User: The target is the plasmid maintenance system killer protein from endosymbiont GvMRE of Glomus versiforme.

Target sequence: MTAKKLFKDKDTEKVWNRIFVKKWSPSLQKKAWEEMTTLFAFAANLNQLKTIFGTDLEKLKGRRQGQHSIRVNDQFRLCFIWETGKVYQVELVDYHKERK

Starting nanobody, numbered sequentially along the chain: QVQLQESGGGLVQAGGSLRLSCTYSGQISSILGLGWFRQAPGKERETVATIALFTGYSQYADAVKGRFTISRDNAKDTVYLEMNSLKPEDTAVYYCASISLGPDGGQEYNWGQGTQVTVSS

A model of the two together, with the target as the first chain:
């Protein structure tokens, strides 16, 4: 759709702006916010992101081909598009609810 | 606006040490990280070390790993670069820069004026 939006949805944008989202736990939102600050600070170089996040960073396949994810906890990931030092379509995703 | 002031540069013998300081001020709520960069005559500016302000995660150029340490003191709005075992090839103008999120999903940098580090043989 619109590939240039920074956030995929309003709830993820609220987490970034430290506006509480009732459906998610406070600890999830704090950790997702911290990981977003690090993602945005180091996104110019994908190799730096890989070093920082290690195995928590994955390149996605299938329906999310062209995206990456950063594991937040056992259930949630931050998904995003990375292109030439820029990050788009950041989304906090419940990976338990994704189809196999 | 973000203002950055470097200090601590100077002339030092090879094998010596220096500590650079960078104090940042102004509209600092948007800063996500800081870094030290350097530029030698006739060369492009290169990253030396960067630190994420909220998580403390740090990155170093290969050429300085094990010799340089970046650190932060968020209470003083200051970032340091401890430089040990200095070599003549470390001679450069060292710049502090803040790293913020730009409106297009990239980084916006604000640069200090630089401080000269000269390492003699």
């Amino acid at each position: 759709m619109t590939a240039k939006k920074l956030f995929k949805d309003k709830d993820t944008e609220k987490v970034w702006n430290r506006i509480f989202v009732k459906k998610w736990s406070p600890s999830l939102q704090k950790k997702a916010w911290e990981e977003m600050t690090t993602l945005f600070a180091f996104a110019a170089n994908l190799n730096q992101l890989k070093t920082i996040f290690g195995t928590d960073l994955e390149k996605l396949k299938g329906r999310r081909q062209g995206q990456h994810s950063i594991r937040v906890n056992d259930q949630f990931r931050l998904c995003f598009i990375w292109e030439t030092g820029k990050v788009y379509q950041v989304e906090l995703v419940d990976y338990h609810k994704e189809r196999k | 606006q973000v203002q950055l002031q470097e200090s601590g540069g100077g002339l030092v013998q090879a094998g010596g040490s220096l500590r650079l300081s960078c104090t940042y001020s102004g509209q600092i709520s948007s800063i996500l990280g800081l870094g030290w960069f350097r530029q030698a005559p006739g060369k492009e500016r290169e990253t030396v070390a960067t630190i994420a302000l909220f998580t403390g995660y740090s990155q170093y150029a290969d050429a300085v790993k094990g010799r340089f340490t970046i650190s932060r003191d968020n209470a003083k709005d200051t970032v340091y670069l401890e430089m040990n075992s200095l070599k003549p090839e470390d001679t450069a103008v060292y710049y502090c820069a803040s790293i913020s999120l730009g409106p297009d999903g990239g980084q916006e940098y604000n640069w200090g004026q630089g401080t000269q580090v000269t390492v003699s043989s």

Model: All structures and binding effects discussed here are computed predictions, not measurements.

User: The first step makes p.Tyr57Ile, p.Asp104Val and p.Gln107Asn in the binder. Tyr57 contacts target Ile52, Asp104 forms a salt bridge with target Lys86, and Gln107 hydrogen-bonds to the target backbone at Phe40 and Ala44. Which binds more strongly, this variant or the starting baseline?

Model: The baseline, by prediction. Ile57 still meets target Ile52, but Val104 cannot pair with the lysine's charge, and the shorter Asn107 bonds only to Phe40. Either polar loss could contribute.

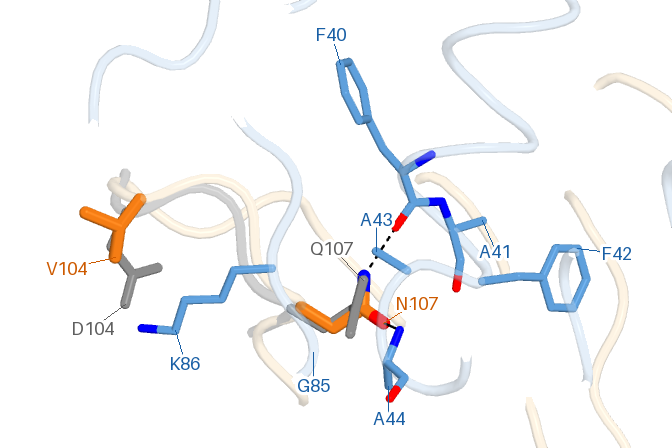
Binder edits p.Gln107Asn and p.Asp104Val near target Phe40, Ala44 and Lys86, with old side chains gray, new ones orange and target residues blue. Each close-up shows one of several predicted models, with close polar atoms joined by dashes; the text follows the consensus of the predictions, so the two can differ.

User: What is the expected effect of p.Asp104Ser, p.Gly105Phe and p.Tyr109Phe? Asp104 pairs with target Lys86, Gly105 makes a backbone hydrogen bond with Val87, and Tyr109 grazes Ala44.

Model: Essentially none is expected, so the baseline stays. The salt bridge and backbone bond disappear, and Phe109 has no lasting contact. Phe105 lies against target Lys5, Leu6 and Tyr88, which may compensate.

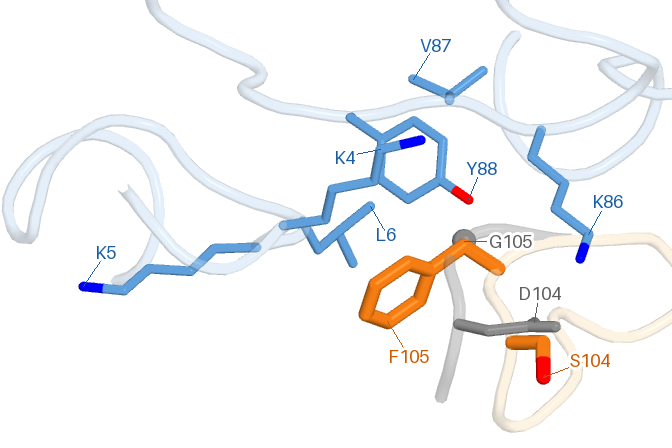
Edits p.Gly105Phe and p.Asp104Ser near target Lys5, Leu6, Lys86 and Tyr88.

User: Phe54 rests on target Trp33 and Thr37. Does the p.Phe54Ser variant bind more tightly than the baseline?

Model: No, far less tightly in the prediction. Ser54 still touches Trp33 and hydrogen-bonds to Thr37, but a small hydroxyl probably cannot replace a ring's broad cover of this helix.

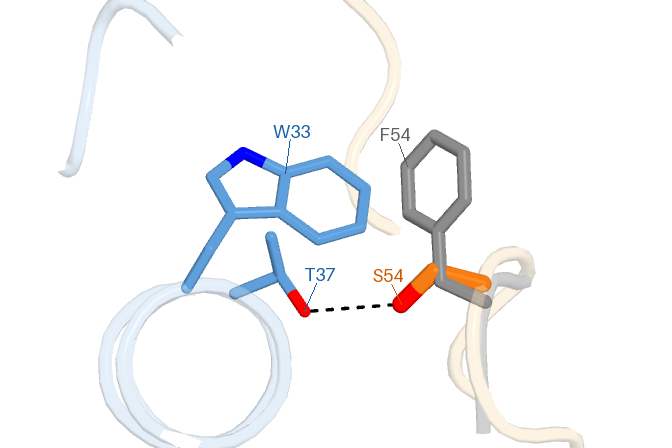
Edit p.Phe54Ser beside target Trp33 and Thr37.

User: Binder Ala52 sits against target Phe42. How would p.Ala52Phe change the interaction?

Model: It is predicted to weaken it greatly. Phe52 reaches target Ala41 as well as Phe42, but binder Leu32 loses Thr37 and Ala41, and binder Thr50 loses Phe42. The ring likely crowds its neighbours off the target.

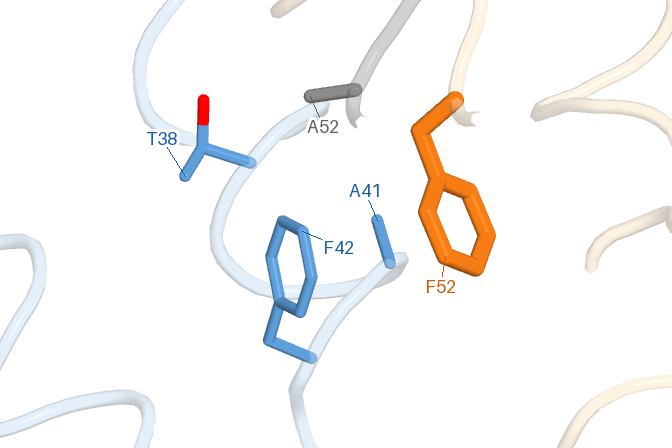
Edit p.Ala52Phe beside target Thr38, Ala41 and Phe42.

User: Tyr57 touches target Ile52, Gly105 bonds to Val87, and Tyr109 brushes Ala44. Is p.Tyr57Phe with p.Gly105Ile and p.Tyr109Phe affinity-enhancing, affinity-reducing or neutral?

Model: Affinity-reducing, as modelled. Phe57 adds target Thr38, and Ile105 meets Lys4, Lys5, Leu6 and Tyr88. However, the Val87 bond and binder Asp104's salt bridge go, perhaps because the loop shifts.

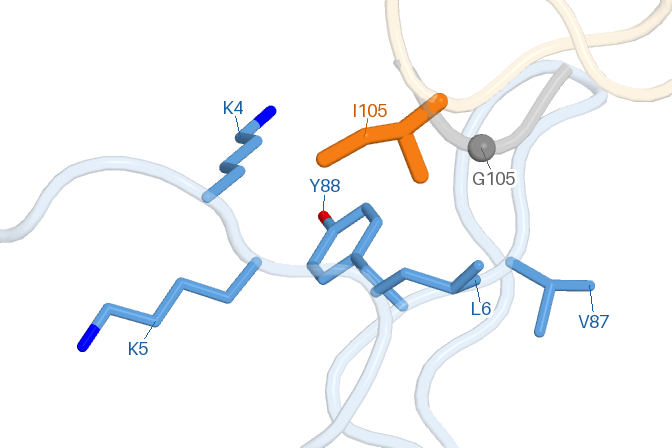
Edit p.Gly105Ile near target Lys4, Lys5, Leu6, Val87 and Tyr88.

User: Now p.Tyr57Arg alone, replacing the ring that lies on target Ile52. Which ranks higher, variant or baseline?

Model: The variant is predicted to bind more strongly and becomes the baseline. Arg57 lies along target Ile52 and Phe53 and forms a salt bridge with Glu35. A long chain with a positive tip seems to suit this mixed hydrophobic and acidic patch, despite target Lys31 nearby.

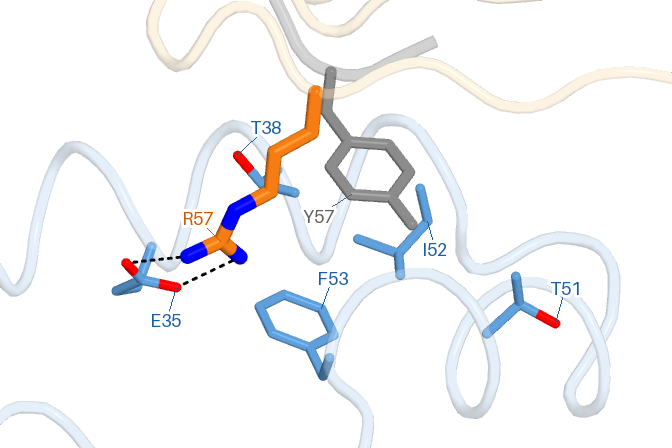
Edit p.Tyr57Arg among target Glu35, Ile52 and Phe53.

User: Binder Ala52 now touches target Thr38 and Phe42. What should p.Ala52Ile do to binding?

Model: It is expected to diminish it. Ile52 of the binder contacts target Thr37 and Phe42, while binder Phe54 loses Thr37 and Thr55 loses its hydrogen bond to Thr38. Again, extra bulk seems to displace neighbours.

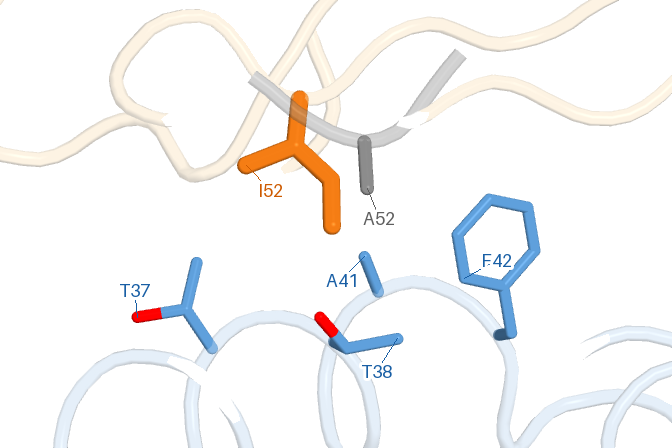
Edit p.Ala52Ile beside target Thr37, Thr38 and Phe42.

User: Leu32 contacts target Trp16, Thr37, Phe40 and Ala41; Phe54 covers Trp33 and Thr37; Ile99 skims Ala41. Do p.Leu32Asp, p.Phe54Met and p.Ile99Lys tighten binding?

Model: No, predicted binding is much looser. Met54 keeps both partners and Lys99 bonds to target Ala41's backbone, but Asp32 retains only Phe40. Putting a charge on this hydrophobic patch is a plausible cost, though it isn't isolated.

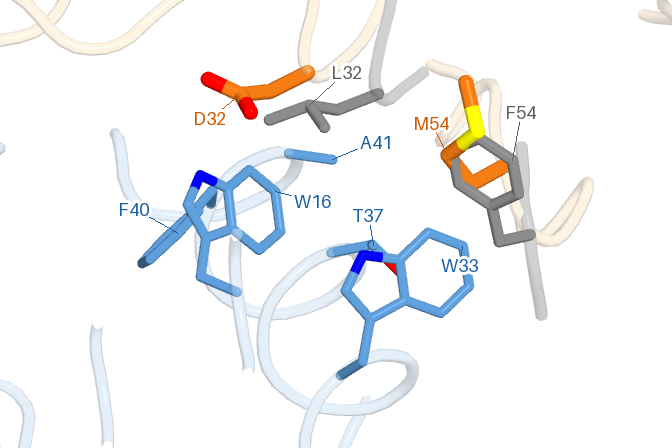
Edits p.Leu32Asp and p.Phe54Met near target Trp16, Trp33, Thr37, Phe40 and Ala41.

User: How would p.Phe54Met, p.Thr55Ser and p.Ser58Ile affect the interaction? Phe54 covers target Trp33 and Thr37, Thr55 touches Glu34 and hydrogen-bonds to Thr38, and Ser58 grazes Ile52.

Model: They would weaken it, the predictions say. Met54 keeps its partners, Ser55 keeps the hydrogen bond but loses target Glu34, and Ile58 makes no stable contact. Losing a ring and a methyl group may loosen the fit against the helix.

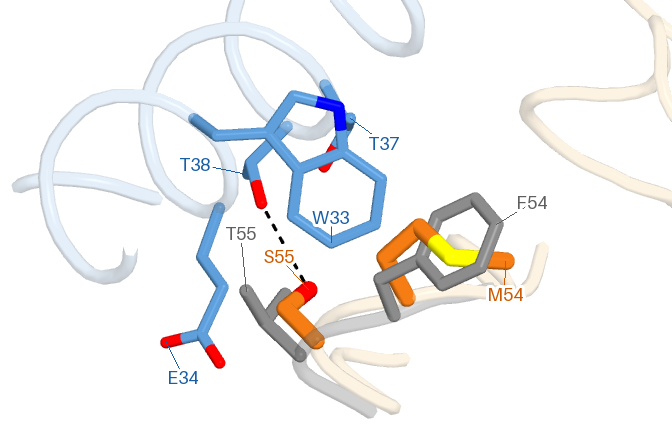
Edits p.Phe54Met and p.Thr55Ser along target Trp33, Glu34, Thr37 and Thr38.

User: How do you classify p.Phe54Tyr with p.Ser58Thr and p.Gly105Phe? Phe54 lies on target Trp33 and Thr37, Ser58 brushes Ile52, and Gly105 bonds to Val87.

Model: Predicted to be affinity-enhancing, so all three enter the baseline. Tyr54 keeps an aromatic ring and adds target Glu34, Phe105 trades the Val87 bond for contact with Leu6, and Thr58 stays peripheral. Binder Arg57 also gains a salt bridge with target Asp56. No single edit can take the credit.

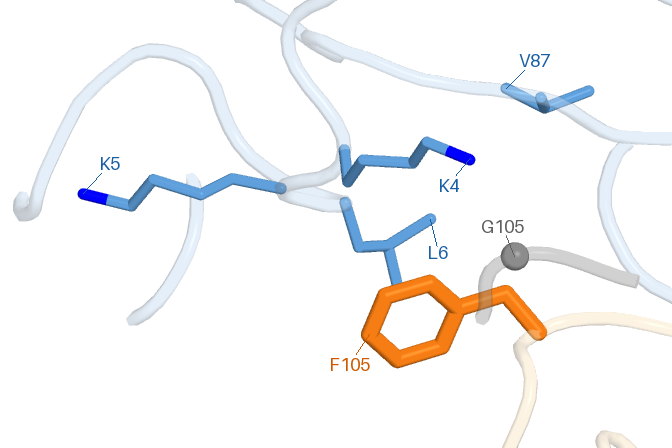
Edit p.Gly105Phe near target Lys5, Leu6 and Val87.

User: Leu32 touches target Trp16, Thr37 and Ala41; Tyr54 touches Trp33, Glu34 and Thr37; Leu101 touches Phe40. Rank the p.Leu32Phe, p.Tyr54Lys and p.Leu101Thr variant against the baseline.

Model: The baseline is predicted to bind far more strongly. Phe32 swaps target Thr37 for Phe40, Lys54 loses Glu34, and Thr101 falls out of steady contact. Reduced hydrophobic cover at binder positions 54 and 101 may be responsible.

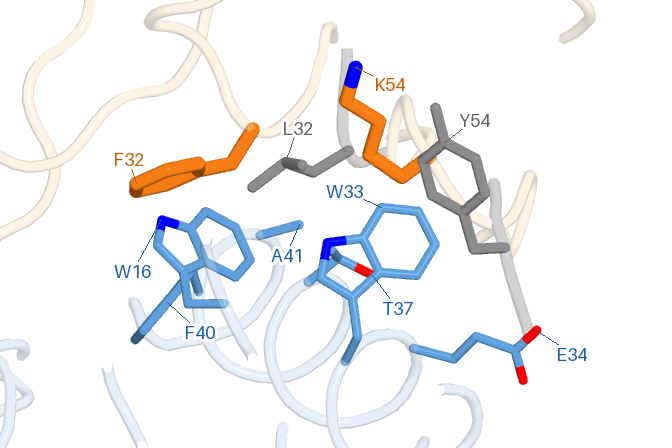
Edits p.Leu32Phe and p.Tyr54Lys near target Trp16, Trp33, Thr37 and Phe40.

User: What effect is expected from p.Ala52Thr, p.Thr58Val and p.Phe105Trp? Ala52 meets target Thr38, Thr58 grazes Ile52, and Phe105 rests on Leu6.

Model: They are expected to reduce binding. Thr52 adds target Phe42, while Val58 and Trp105 find no new partners, and binder Arg57 loses its bridge to Asp56. Crowding at binder position 52 would fit earlier steps, but remains an inference.

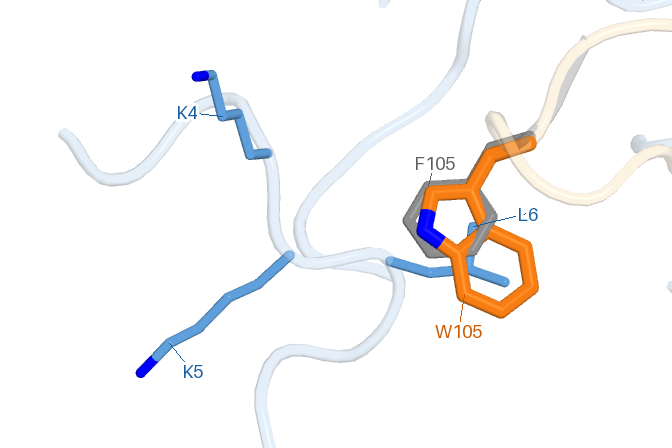
Edit p.Phe105Trp near target Lys4, Lys5 and Leu6.

User: Thr55 touches target Glu34 and Glu35 and bonds to Thr38; Gln59 bonds to Gln48 and touches Thr51; Phe105 contacts Leu6. Is binding tighter with p.Thr55Arg, p.Gln59Phe and p.Phe105Leu?

Model: No, it is computed to be far weaker. Arg55 pairs with target Glu34, Phe59 adds Phe42, and Leu105 adds Lys5, Tyr88 and the Val87 backbone bond. Yet the hydrogen bonds to Thr38 and Gln48 vanish, and binder Leu32, Thr50 and Ala52 each lose a contact, suggesting a disturbed central fit.

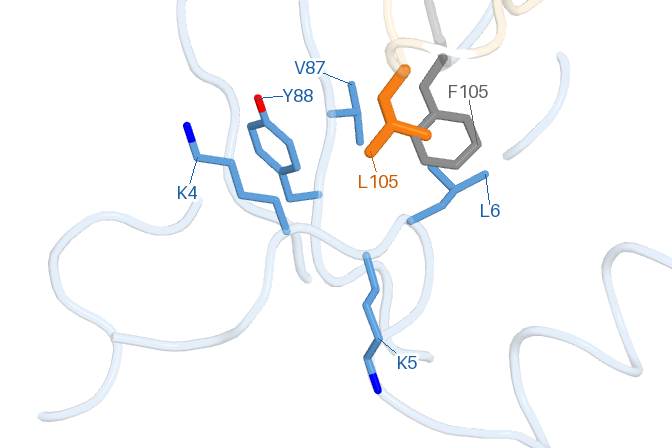
Edit p.Phe105Leu near target Lys5, Leu6, Val87 and Tyr88.

User: Tyr54 covers target Trp33, Glu34 and Thr37; Ile99 touches Ala41 and Phe42; Asp104 pairs with Lys86. How would p.Tyr54Asn, p.Ile99Trp and p.Asp104Gln alter the interaction?

Model: They are predicted to weaken it sharply. The variant has no reliable modelled placement on the target, so contacts cannot explain the result. Losing the ring at binder position 54 is one suspect.

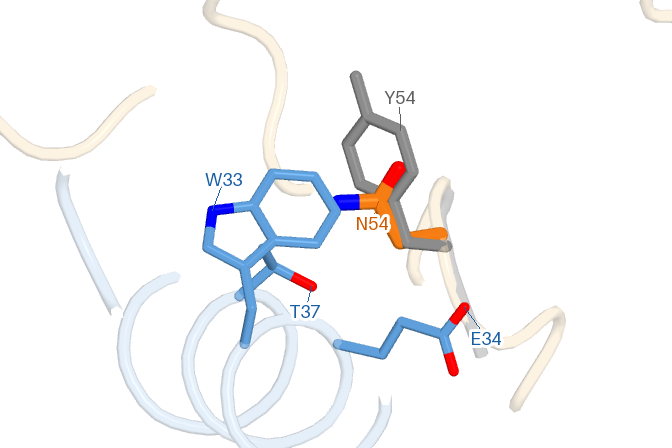
Edit p.Tyr54Asn by target Trp33, Glu34 and Thr37, with the variant overlaid on the baseline's pose.

User: Glu108 has no lasting contact with the target. Is p.Glu108Asp enhancing, reducing or neutral?

Model: Neutral in the prediction, and the baseline stays. Asp108 makes no steady contact either, so shortening the side chain while keeping its charge probably matters little.

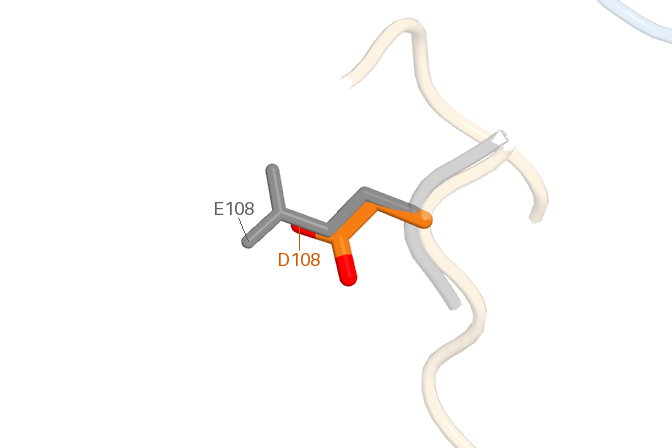
Edit p.Glu108Asp, with no target residue close enough to draw.

User: Ile99 lies against target Ala41 and Phe42. Which binds more strongly, p.Ile99Pro or the baseline?

Model: Neither; their predicted binding looks equivalent, and Ile99 stays. Pro99 keeps target Ala41, and binder Gln107 shifts its backbone bond from target Phe40 to Gly85. The loop seems able to accommodate this compact, nonpolar residue.

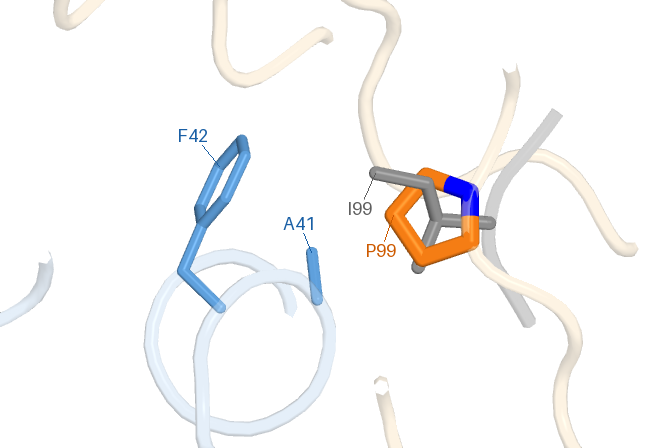
Edit p.Ile99Pro beside target Ala41 and Phe42.

User: What would you expect from p.Tyr54Pro, where the tyrosine spans target Trp33, Glu34 and Thr37?

Model: A large predicted drop in binding. Pro54 touches Trp33 and Thr37 but not Glu34, and binder Arg57 loses its bonds to target Asp56 and the Ile52 backbone. Proline offers less surface than an aromatic ring and may also distort the loop.

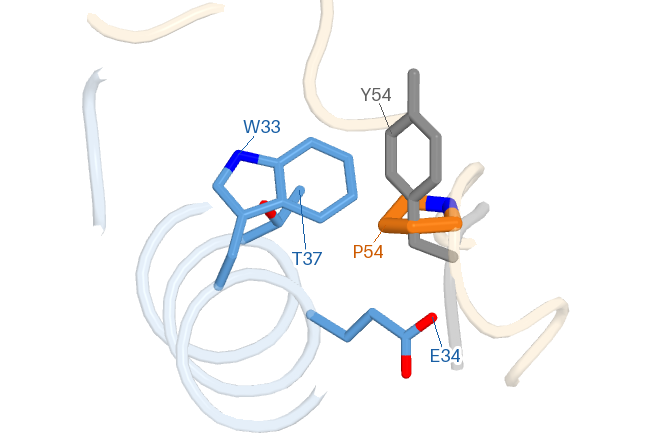
Edit p.Tyr54Pro beside target Trp33, Glu34 and Thr37.

User: Binder Gly33 skims target Ala41 and Phe42, Leu101 touches Phe40, and Phe105 touches Leu6. Does the variant with p.Gly33Ala, p.Leu101Phe and p.Phe105Ala bind more tightly?

Model: Yes, by prediction, and it becomes the baseline. Ala33 settles against target Phe42, Phe101 spans Leu6, Trp16 and Phe40, and Ala105 still reaches Leu6. The ring at 101 may fill this hydrophobic patch better, with Ala105 leaving room, though the edits aren't separated.

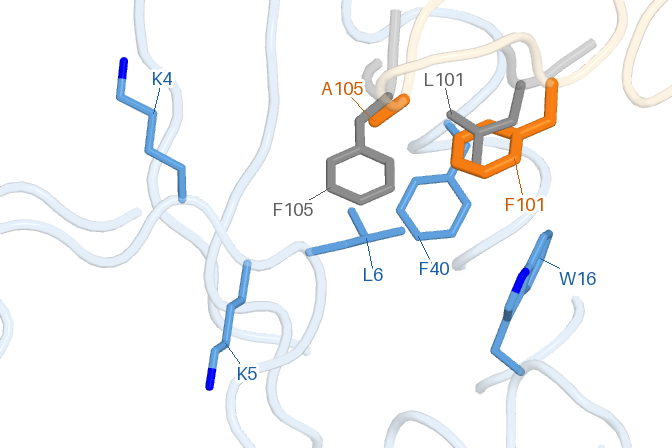
Edits p.Leu101Phe and p.Phe105Ala near target Leu6, Trp16 and Phe40.

User: Which design is best overall, and what does this target want from a binder?

Model: That latest baseline, with a confidently modelled interface and far stronger predicted binding than the start. It carries p.Gly33Ala, p.Phe54Tyr, p.Tyr57Arg, p.Ser58Thr, p.Leu101Phe and p.Gly105Ala.

Final sequence: QVQLQESGGGLVQAGGSLRLSCTYSGQISSILALGWFRQAPGKERETVATIALYTGRTQYADAVKGRFTISRDNAKDTVYLEMNSLKPEDTAVYYCASISFGPDAGQEYNWGQGTQVTVSS

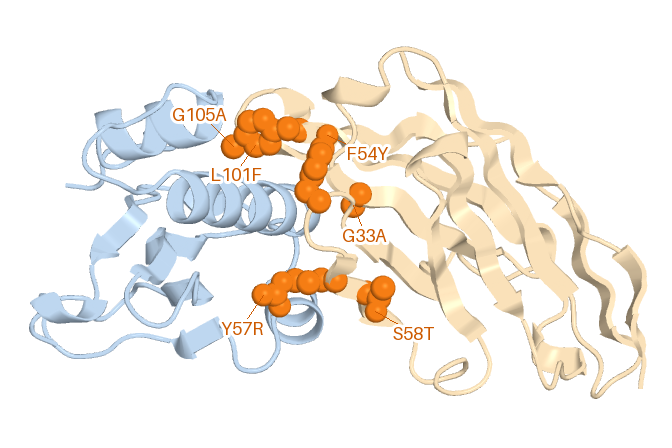
The final complex, target pale blue and binder pale orange, with side chains that differ from the start as orange spheres.

The predictions favor an aromatic ring at binder position 54, over target Trp33 and Thr37, and a small alanine at 52. They also favor Arg57, which lies along target Ile52 and Phe53 and pairs with Glu35 and Asp56. Single edits support all three.

With less certainty, since these positions changed only in combination, they favor binder Leu32, Ala33 and Phe101 against the hydrophobic surface formed by target Leu6, Trp16, Phe40, Ala41 and Phe42. The same goes for keeping binder Thr55's hydrogen bond to target Thr38 and Gln107's to the Phe40 backbone. Binder position 105 needs no large side chain, 99 tolerates proline, and 108 accepts either acid.

The predictions argue against bulk at binder position 52, losing the ring at 54, and probably a charge at 32. They also warn against edits that gain contacts of their own while pushing neighbouring residues off the target.